User: The target is an aldo/keto reductase family oxidoreductase from Fannyhessea vaginae: MGDNTNKNKRIEHSTTLNSGHAMPLIGLGTYKAHNAIDLMLKALDLGYRALDTAWMYQNEAEVGQAIAHTDVKRGDLFVATKIWPNYYGEELAKRSIDRSLKDLRVDYLDMMYLHWWGKNALETWHVLEDYHDQGIIKNISVSNFNEVMLNDLMQHAHVMPSCDQIEIHPLWPEEALVRYLHKHNIQPVAYCPIARANPQVMQSDIVQSCAQKYHKTPVQVVLRWQLDRGIAVIPKTVHEARLPENLNVFDFKLTEDEIKGITSLGRADGKISHPMNDEVWLKECMNTPL

The starting design is an 80-residue minibinder: SRREELRARLRFWRSMLAWALDGPDDIVTPEQRRIARELDRQVSEALAGDASEAELEALIAALRREYVAIMRRLRRRDEQ

This is the structural model for those sequences.
């Protein structure tokens, strides 16, 4: 039994991806986290096992330092990064992947995402498939892909995407896309999962009522709402005190009515990030200086 | 339209520079922060008014240059 091995540092509270590999349901988002090596090491000591980064965050070397210094074995970590659209294409994608491996100080990745849709996304996907087939990237996935983009990709893919990392929170619940992803055995992963602690969410009657009922914080209620919808989360924090709070969400469940109530907070103008099909945004991503 | 495209690109590079400015103090110099604050003020004025296409293009180029300068310093630190 796992009880007597309580000092092991295995991945816990995970989901099984369509590859057969386990992924933690809660990871540490590192977006805008510079000089956060100590924070990442503390998170790993507390039981976090997934670190989510990207070329665009320009912090892969800091994440690599945390990986190299942690007592958690590499095999018990889930290390995920992303290729930015300026590196799409066969030769550029190989350069990006090799740089990420070097900066992260790993000889394999648990996950590589296409960060956004872009020109040469399919050619880049084939590069990811090659790395996957070689065992260098255990899971290959997309981010900010809608149904149309996913349908197009899957018509030509040898390896299906394991995840789609998208913006999901109570002001932007993405009900239709989440259903689509589950139908196709693609794991949704939420970024901005608590809407940057927006008061319209945190102070809402439904979130406050659930927080009181379950003796949890509003943030924990919102994270549980994600998990109860079958959505993994990568919350970001710069405060050590929030690390255990974000992790302590596995001892309660919301009712169907509570899930519906939180979902009803959704608004037409609730999206924080760019629309997935924003042509100007996607073009500028491709034109990011190397 | 060309004007609307340039305005969207200006907002993109404003956001990218703002992200880069959150970097550590040993990477983002006080001079770079001063330049970025002035550029941000100019962007706000351009988006609020009827800035010409040439003015929008010049601001985009300036924002991009400052972004690149910060990214080069981040990359160089990581190589050492």
């Amino acid at each position: 039994m796992g009880d007597n091995t309580n000092k092991n540092k295995r991945i816990e509270h995970s989901t099984t991806l369509n590859s057969g590999h386990a992924m933690p349901l809660i990871g540490l988002g590192t977006y805008k986290a510079h000089n956060a090596i100590d924070l990442m090491l503390k998170a790993l000591d507390l039981g976090y096992r997934a670190l989510d980064t990207a070329w665009m965050y320009q912090n892969e070397a800091e994440v690599g330092q945390a990986i190299a210094h942690t007592d958690v074995k590499r095999g018990d970590l889930f290390v995920a990064t992303k290729i930015w659209p300026n590196y799409y294409g066969e030769e550029l994608a190989k350069r990006s992947i090799d740089r990420s491996l070097k900066d992260l100080r790993v000889d394999y990745l648990d996950m590589m995402y296409l960060h956004w849709w872009g020109k040469n996304a399919l050619e880049t996907w084939h590069v990811l498939e090659d790395y996957h087939d070689q065992g260098i990237i255990k899971n290959i996935s997309v981010s900010n892909f809608n149904e149309v983009m996913l349908n197009d990709l899957m018509q030509h893919a040898h390896v299906m995407p394991s995840c789609d990392q998208i913006e999901i929170h109570p002001l932007w619940p993405e009900e239709a896309l989440v259903r689509y992803l589950h139908k196709h055995n693609i794991q949704p992963v939420a970024y901005c999962p608590i809407a940057r602690a927006n008061p319209q969410v945190m102070q809402s009657d439904i979130v406050q009522s659930c927080a009181q009922k379950y003796h949890k914080t509003p943030v924990q209620v919102v994270l549980r709402w994600q998990l109860d919808r079958g959505i993994a989360v990568i919350p970001k924090t710069v405060h050590e005190a929030r690390l255990p709070e974000n992790l302590n969400v596995f001892d309660f469940k919301l009712t169907e009515d509570e899930i519906k109530g939180i979902t009803s907070l959704g608004r037409a103008d609730g999206k924080i990030s760019h629309p997935m099909n924003d042509e100007v945004w996607l073009k500028e991503c491709m034109n990011t200086p190397l | 339209s060309r004007r609307e495209e340039l305005r969207a690109r200006l907002r993109f590079w404003r956001s990218m520079l703002a992200w880069a400015l959150d970097g550590p103090d040993d990477i983002v110099t006080p001079e770079q922060r001063r330049i970025a604050r002035e550029l941000d003020r100019q962007v706000s004025e351009a988006l609020a008014g009827d800035a010409s296409e040439a003015e929008l293009e010049a601001l985009i180029a300036a924002l991009r240059r400052e972004y690149v300068a910060i990214m080069r310093r981040l990359r160089r630190r990581d190589e050492q």

Where do they meet?

Reply: The binder's first and third helices lie against target helix residues, including Trp55, Met56, Val280, Trp281 and Glu284, and loop residues such as Tyr31, Gln58 and Pro289. All structures and binding effects here are computed, with none measured.

User: What does R9H do to the starting design?

Reply: Computed binding goes down. The binder's Arg9, in the first helix, packs against the target's Glu284 and forms a salt bridge with it. Histidine is shorter and mostly uncharged, so it probably cannot keep that pairing, and the candidate has no reliable pose.

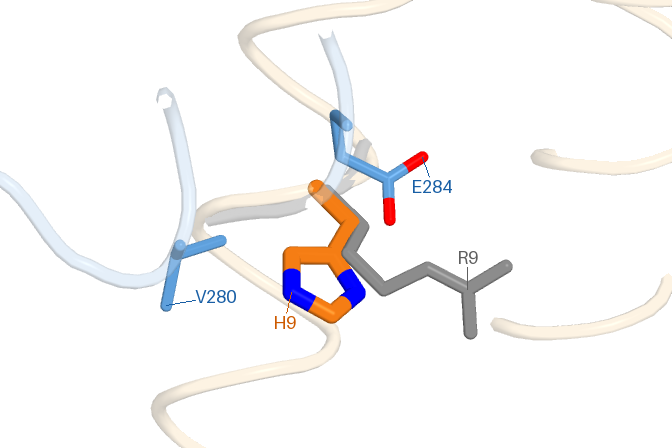
R9H overlaid on the earlier pose near target Val280 and Glu284, with the old side chain gray, the new one orange and target residues blue. Only one of the repeated predictions is pictured each time, with dashes for its possible hydrogen bonds; the text counts only contacts that most of the models share.

User: And R9W?

Reply: Computed binding drops sharply, again without a dependable pose. Tryptophan offers Glu284 bulk but no positive charge. Both replacements suggest that this position needs arginine's reach and charge.

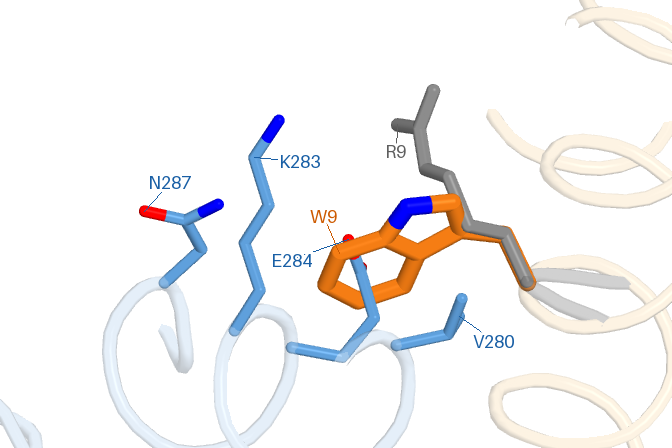
R9W overlaid on the earlier pose, with target Val280, Lys283, Glu284 and Asn287.

User: How does W19I fare?

Reply: It is expected to be a stronger binder and becomes the current lead. Late in the first helix, Ile19 packs against the target's Tyr31 and Met56, just as Trp19 does. A smaller hydrophobic side chain may fit more comfortably, but the unchanged partners leave the gain unexplained.

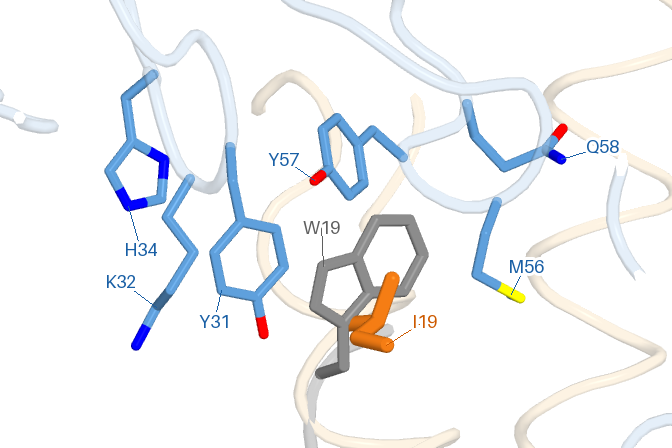
W19I among target Tyr31, Lys32, Met56 and Tyr57.

User: What about D22N/Y67K?

Reply: Computed binding is about level, so neither edit is kept. The binder's Asp22 lies against the target's Lys32 and hydrogen-bonds to the Ala33 backbone, whereas Asn22 only grazes that loop. In the third helix, Tyr67 rests on the target's Thr288, while Lys67 just brushes Met56 and Gln58. New contacts, from binder Asp25 to target His34 and binder Met71 to target Trp55, may offset these losses.

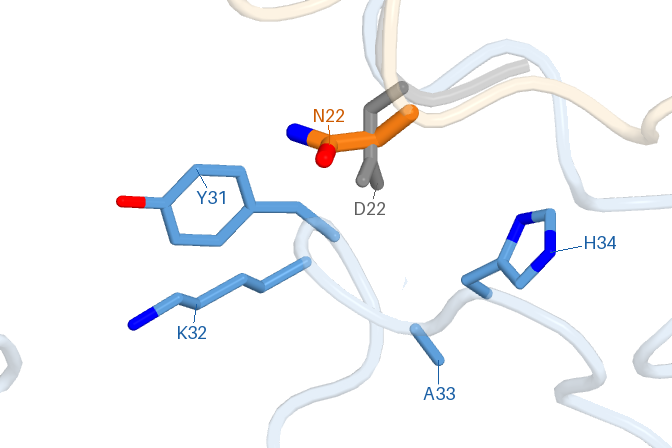
D22N beside target Tyr31, Lys32, Ala33 and His34.

User: What happens with F12D?

Reply: This candidate is expected to be a much weaker binder. The binder's Phe12, midway along the first helix, nestles against the target's Trp281, Glu284 and Cys285. Aspartate removes the ring and would put a negative charge near Glu284, which may be why no convincing pose emerges.

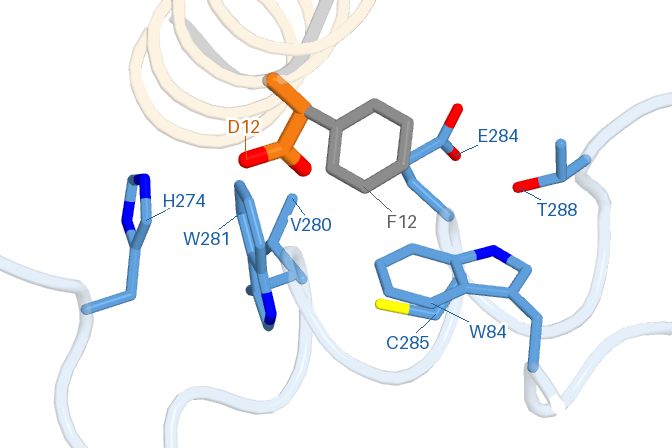
F12D overlaid on the earlier pose, with target Trp84, Trp281, Glu284 and Cys285.

User: And F12W/M71S?

Reply: Computed binding falls steeply, and the binder's placement is uncertain. Tryptophan could crowd the space Phe12 fills, while serine may be too short to replace Met71's packing on the target's Gln58. Their effects cannot be separated.

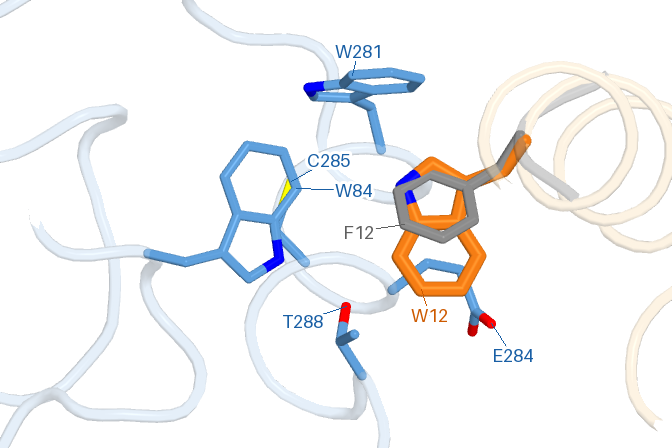
F12W overlaid on the earlier pose, with target Trp84, Trp281, Glu284 and Cys285.

User: What does R75V do?

Reply: It is expected to be a weaker binder. Arg75, late in the binder's third helix, sits near the like-charged target Arg99, but also hydrogen-bonds to the backbone of the target's Leu290. Valine makes no lasting contact, and the salt bridge from binder Arg77 to target Glu62 disappears too. Those losses apparently outweigh any relief from repulsion.

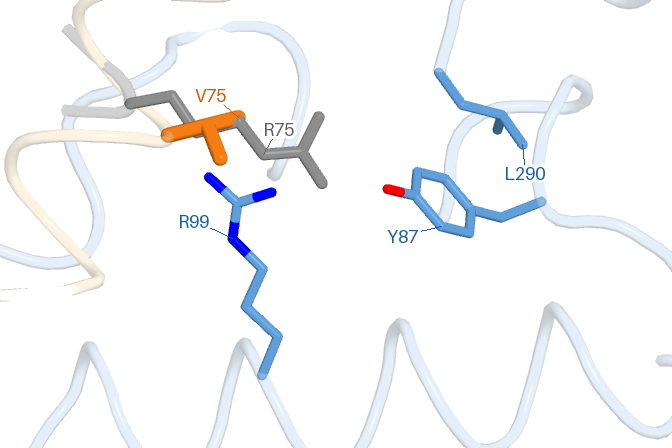
R75V near target Tyr87, Arg99 and Leu290.

User: How about A18S/Y67Q/M71R?

Reply: Computed binding goes up, making this the current lead. In the first helix, Ser18 hydrogen-bonds to the target's Lys32, where Ala18 has no stable contact. Gln67 gives up tyrosine's packing on Thr288 and only skims Gln58. Arg71 keeps methionine's contact with Gln58, adds packing on Trp55, and hydrogen-bonds to the backbone of Pro289 and Leu290. Meanwhile, the binder's Arg75 loses its own bond to Leu290 and settles against Arg99.

Arginine plausibly suits position 71 because its stem can pack while its tip donates hydrogen bonds, but no single edit can be credited.

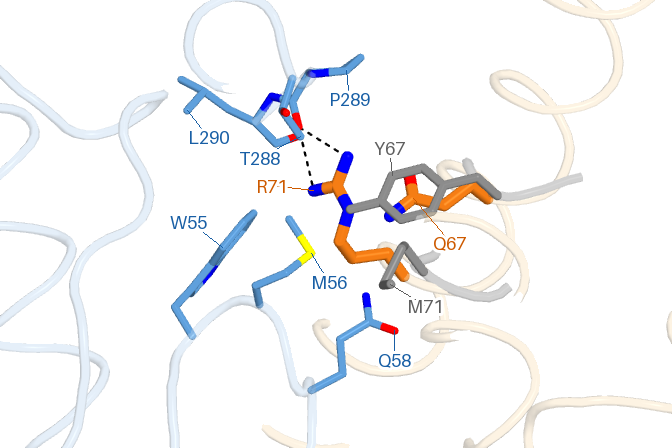
M71R and Y67Q with target Trp55, Gln58, Thr288, Pro289 and Leu290.

User: What comes of P24A/D25P?

Reply: Computed binding rises, and both edits join the current lead. They lie in the loop after the binder's first helix. Ala24 lightly touches the target's Gln58 and Glu62, where Pro24 has no persistent contact, and Pro25 grazes His34 as Asp25 does. Nearby, the binder's Ile19 gains packing on the target's Lys32, and Asp22 gains a salt bridge to it. Shifting the rigid proline may reshape the loop and position these neighbors better.

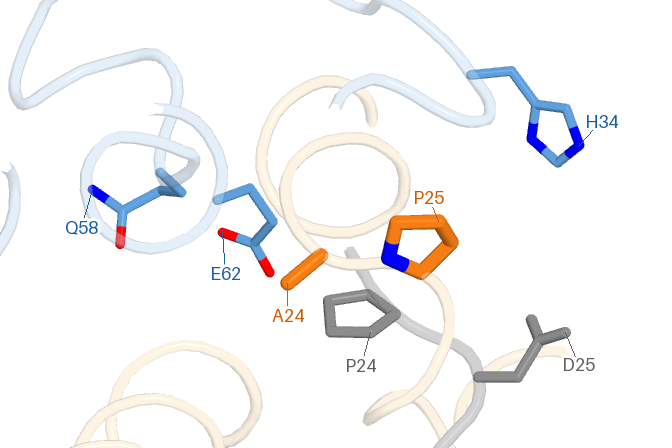
P24A and D25P near target His34, Gln58 and Glu62.

User: And F12R/R71L?

Reply: A much weaker binder is expected, with no trustworthy pose. Phe12, which now also packs on the target's Trp84, gives way to a charged side chain in largely hydrophobic surroundings. Leucine cannot make Arg71's hydrogen bonds to the target backbone. Either change could be responsible.

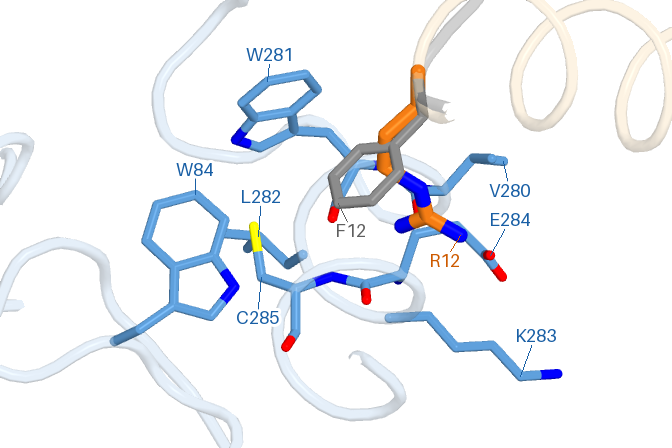
F12R overlaid on the earlier pose, with target Trp84, Trp281, Glu284 and Cys285.

User: What about F12Y?

Reply: Computed binding goes down a long way, and the pose becomes unreliable. Tyrosine adds only a hydroxyl to the ring that packs among the target's Trp84, Trp281, Glu284 and Cys285. The likely reading is a snug pocket that tolerates neither extra size nor polarity, which fits the aspartate, tryptophan and arginine candidates too.

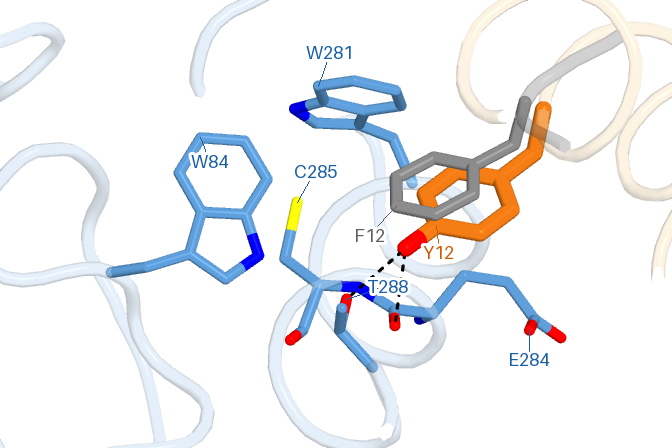
F12Y with target Trp84, Trp281, Glu284 and Cys285.

User: How does M16A turn out?

Reply: Computed binding declines. One helical turn from Phe12, the binder's Met16 packs on the target's Met56 and Trp84. Alanine scarcely reaches Met56 and loses Trp84, probably leaving a gap in the hydrophobic contact.

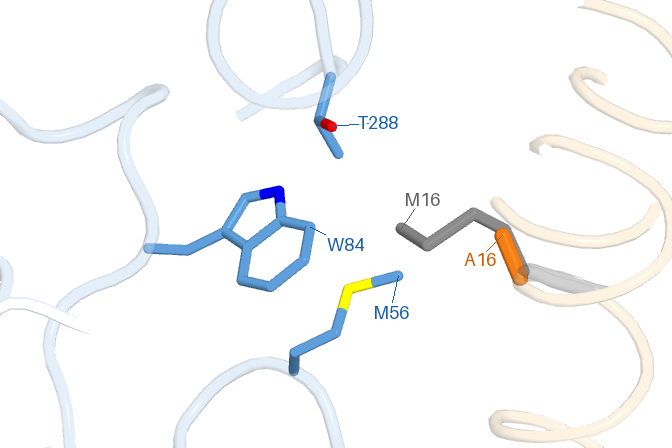
M16A with target Met56, Trp84 and Thr288.

User: What does D78N change?

Reply: The candidate is expected to be a stronger binder and takes over as the current lead. Asp78, at the end of the binder's third helix, lies close to the target's Asp103. Asparagine is similar in size but neutral, and makes only glancing contact with Ala61 and Asp103. The gain probably comes from removing repulsion.

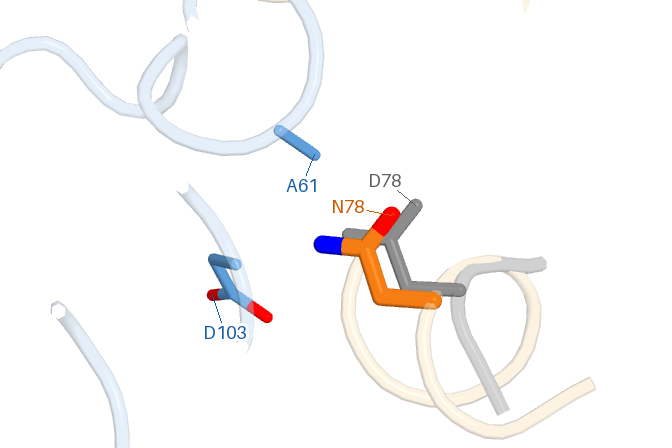
D78N near target Ala61 and Asp103.

User: And R71Y/L74K?

Reply: Computed binding is far lower. Tyr71 still packs on the target's Trp55 and Gln58, but trades arginine's hydrogen bonds to the Pro289 and Leu290 backbone for one to Arg99. Lys74 replaces leucine's packing on Gln58 with a hydrogen bond. The new bonds seem poor compensation, though the cost cannot be assigned to either edit.

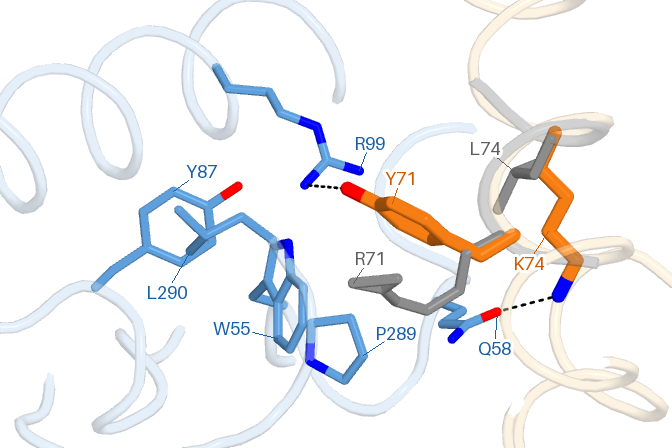
R71Y and L74K with target Trp55, Gln58, Arg99, Pro289 and Leu290.

User: What about A8M?

Reply: Computed binding is essentially unchanged, so the edit is not kept. Early in the first helix, methionine retains Ala8's contact with the target's Val280 and also reaches His274, while binder Met16 gains packing on target Trp84. There appears to be room here, but little reward for filling it.

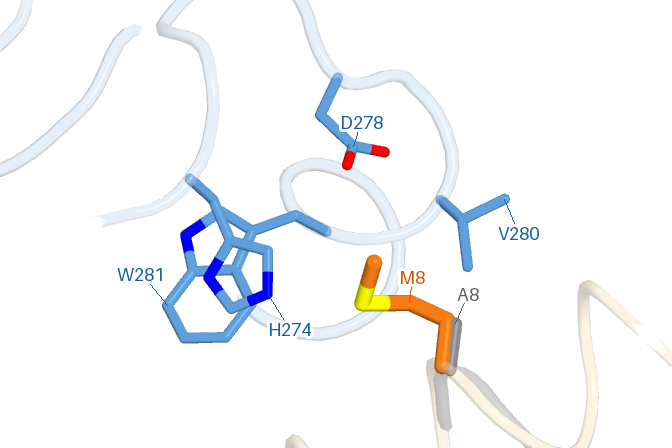
A8M with target His274, Asp278, Val280 and Trp281.

User: How does W13M/I19M/R77K do?

Reply: It is expected to be a far weaker binder, and its pose is unresolved. The binder's Trp13 hydrogen-bonds to the target's Glu284 and packs on Thr288 and Pro289, and methionine lacks both its ring and its donor. Ile19, against Tyr31, Lys32, Met56 and Tyr57, becomes more flexible. Lysine keeps Arg77's charge but has less reach toward Glu62. Any of the three could contribute.

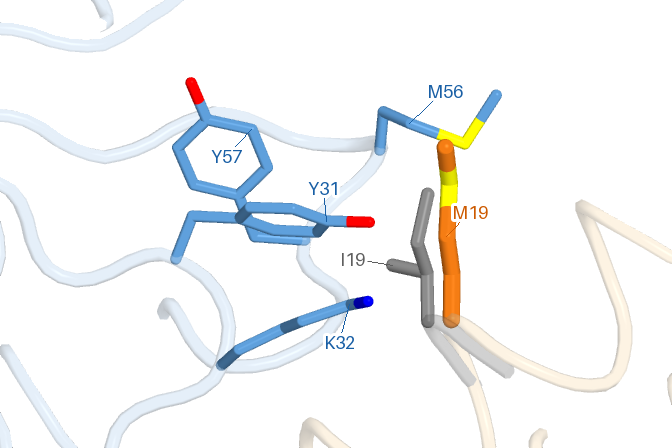
I19M with target Tyr31, Lys32, Met56 and Tyr57.

User: Which design comes out best overall?

Reply: The one carrying A18S/W19I/P24A/D25P/Y67Q/M71R/D78N. It has a confidently modelled interface and is expected to be a much stronger binder than the start: SRREELRARLRFWRSMLSIALDGAPDIVTPEQRRIARELDRQVSEALAGDASEAELEALIAALRREQVAIRRRLRRRNEQ

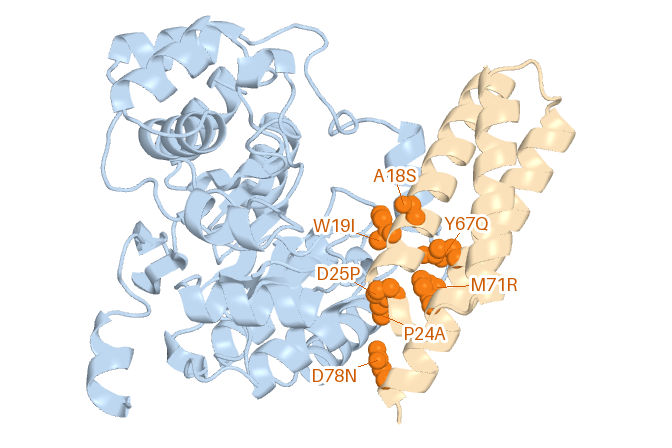
The final complex, with the target pale blue, the binder pale orange and side chains that differ from the start as orange spheres.

User: So what does this target want from a binder?

Reply: On the binder's first helix, the predictions favor phenylalanine at 12 against the target's Trp84, Trp281 and Cys285, arginine at 9 for Glu284, a long hydrophobic side chain at 16 for Met56, and compact isoleucine at 19 for Tyr31 and Met56. On the third helix, they favor arginine over valine at 75 and a neutral residue at 78, near the target's Asp103.

Other preferences rest on combined edits and are less certain: Trp13 against the target's Glu284 and Pro289, Ser18 and Asp22 facing Lys32, proline at 25, Arg71 bonding to the Pro289 and Leu290 backbone, Leu74 on Gln58, and Arg77 paired with Glu62.

The predictions argue against added polarity or bulk at 12, losing the charge at 9, shortening 16, and placing an acid beside Asp103. Extra contact alone, as at position 8, need not raise computed binding.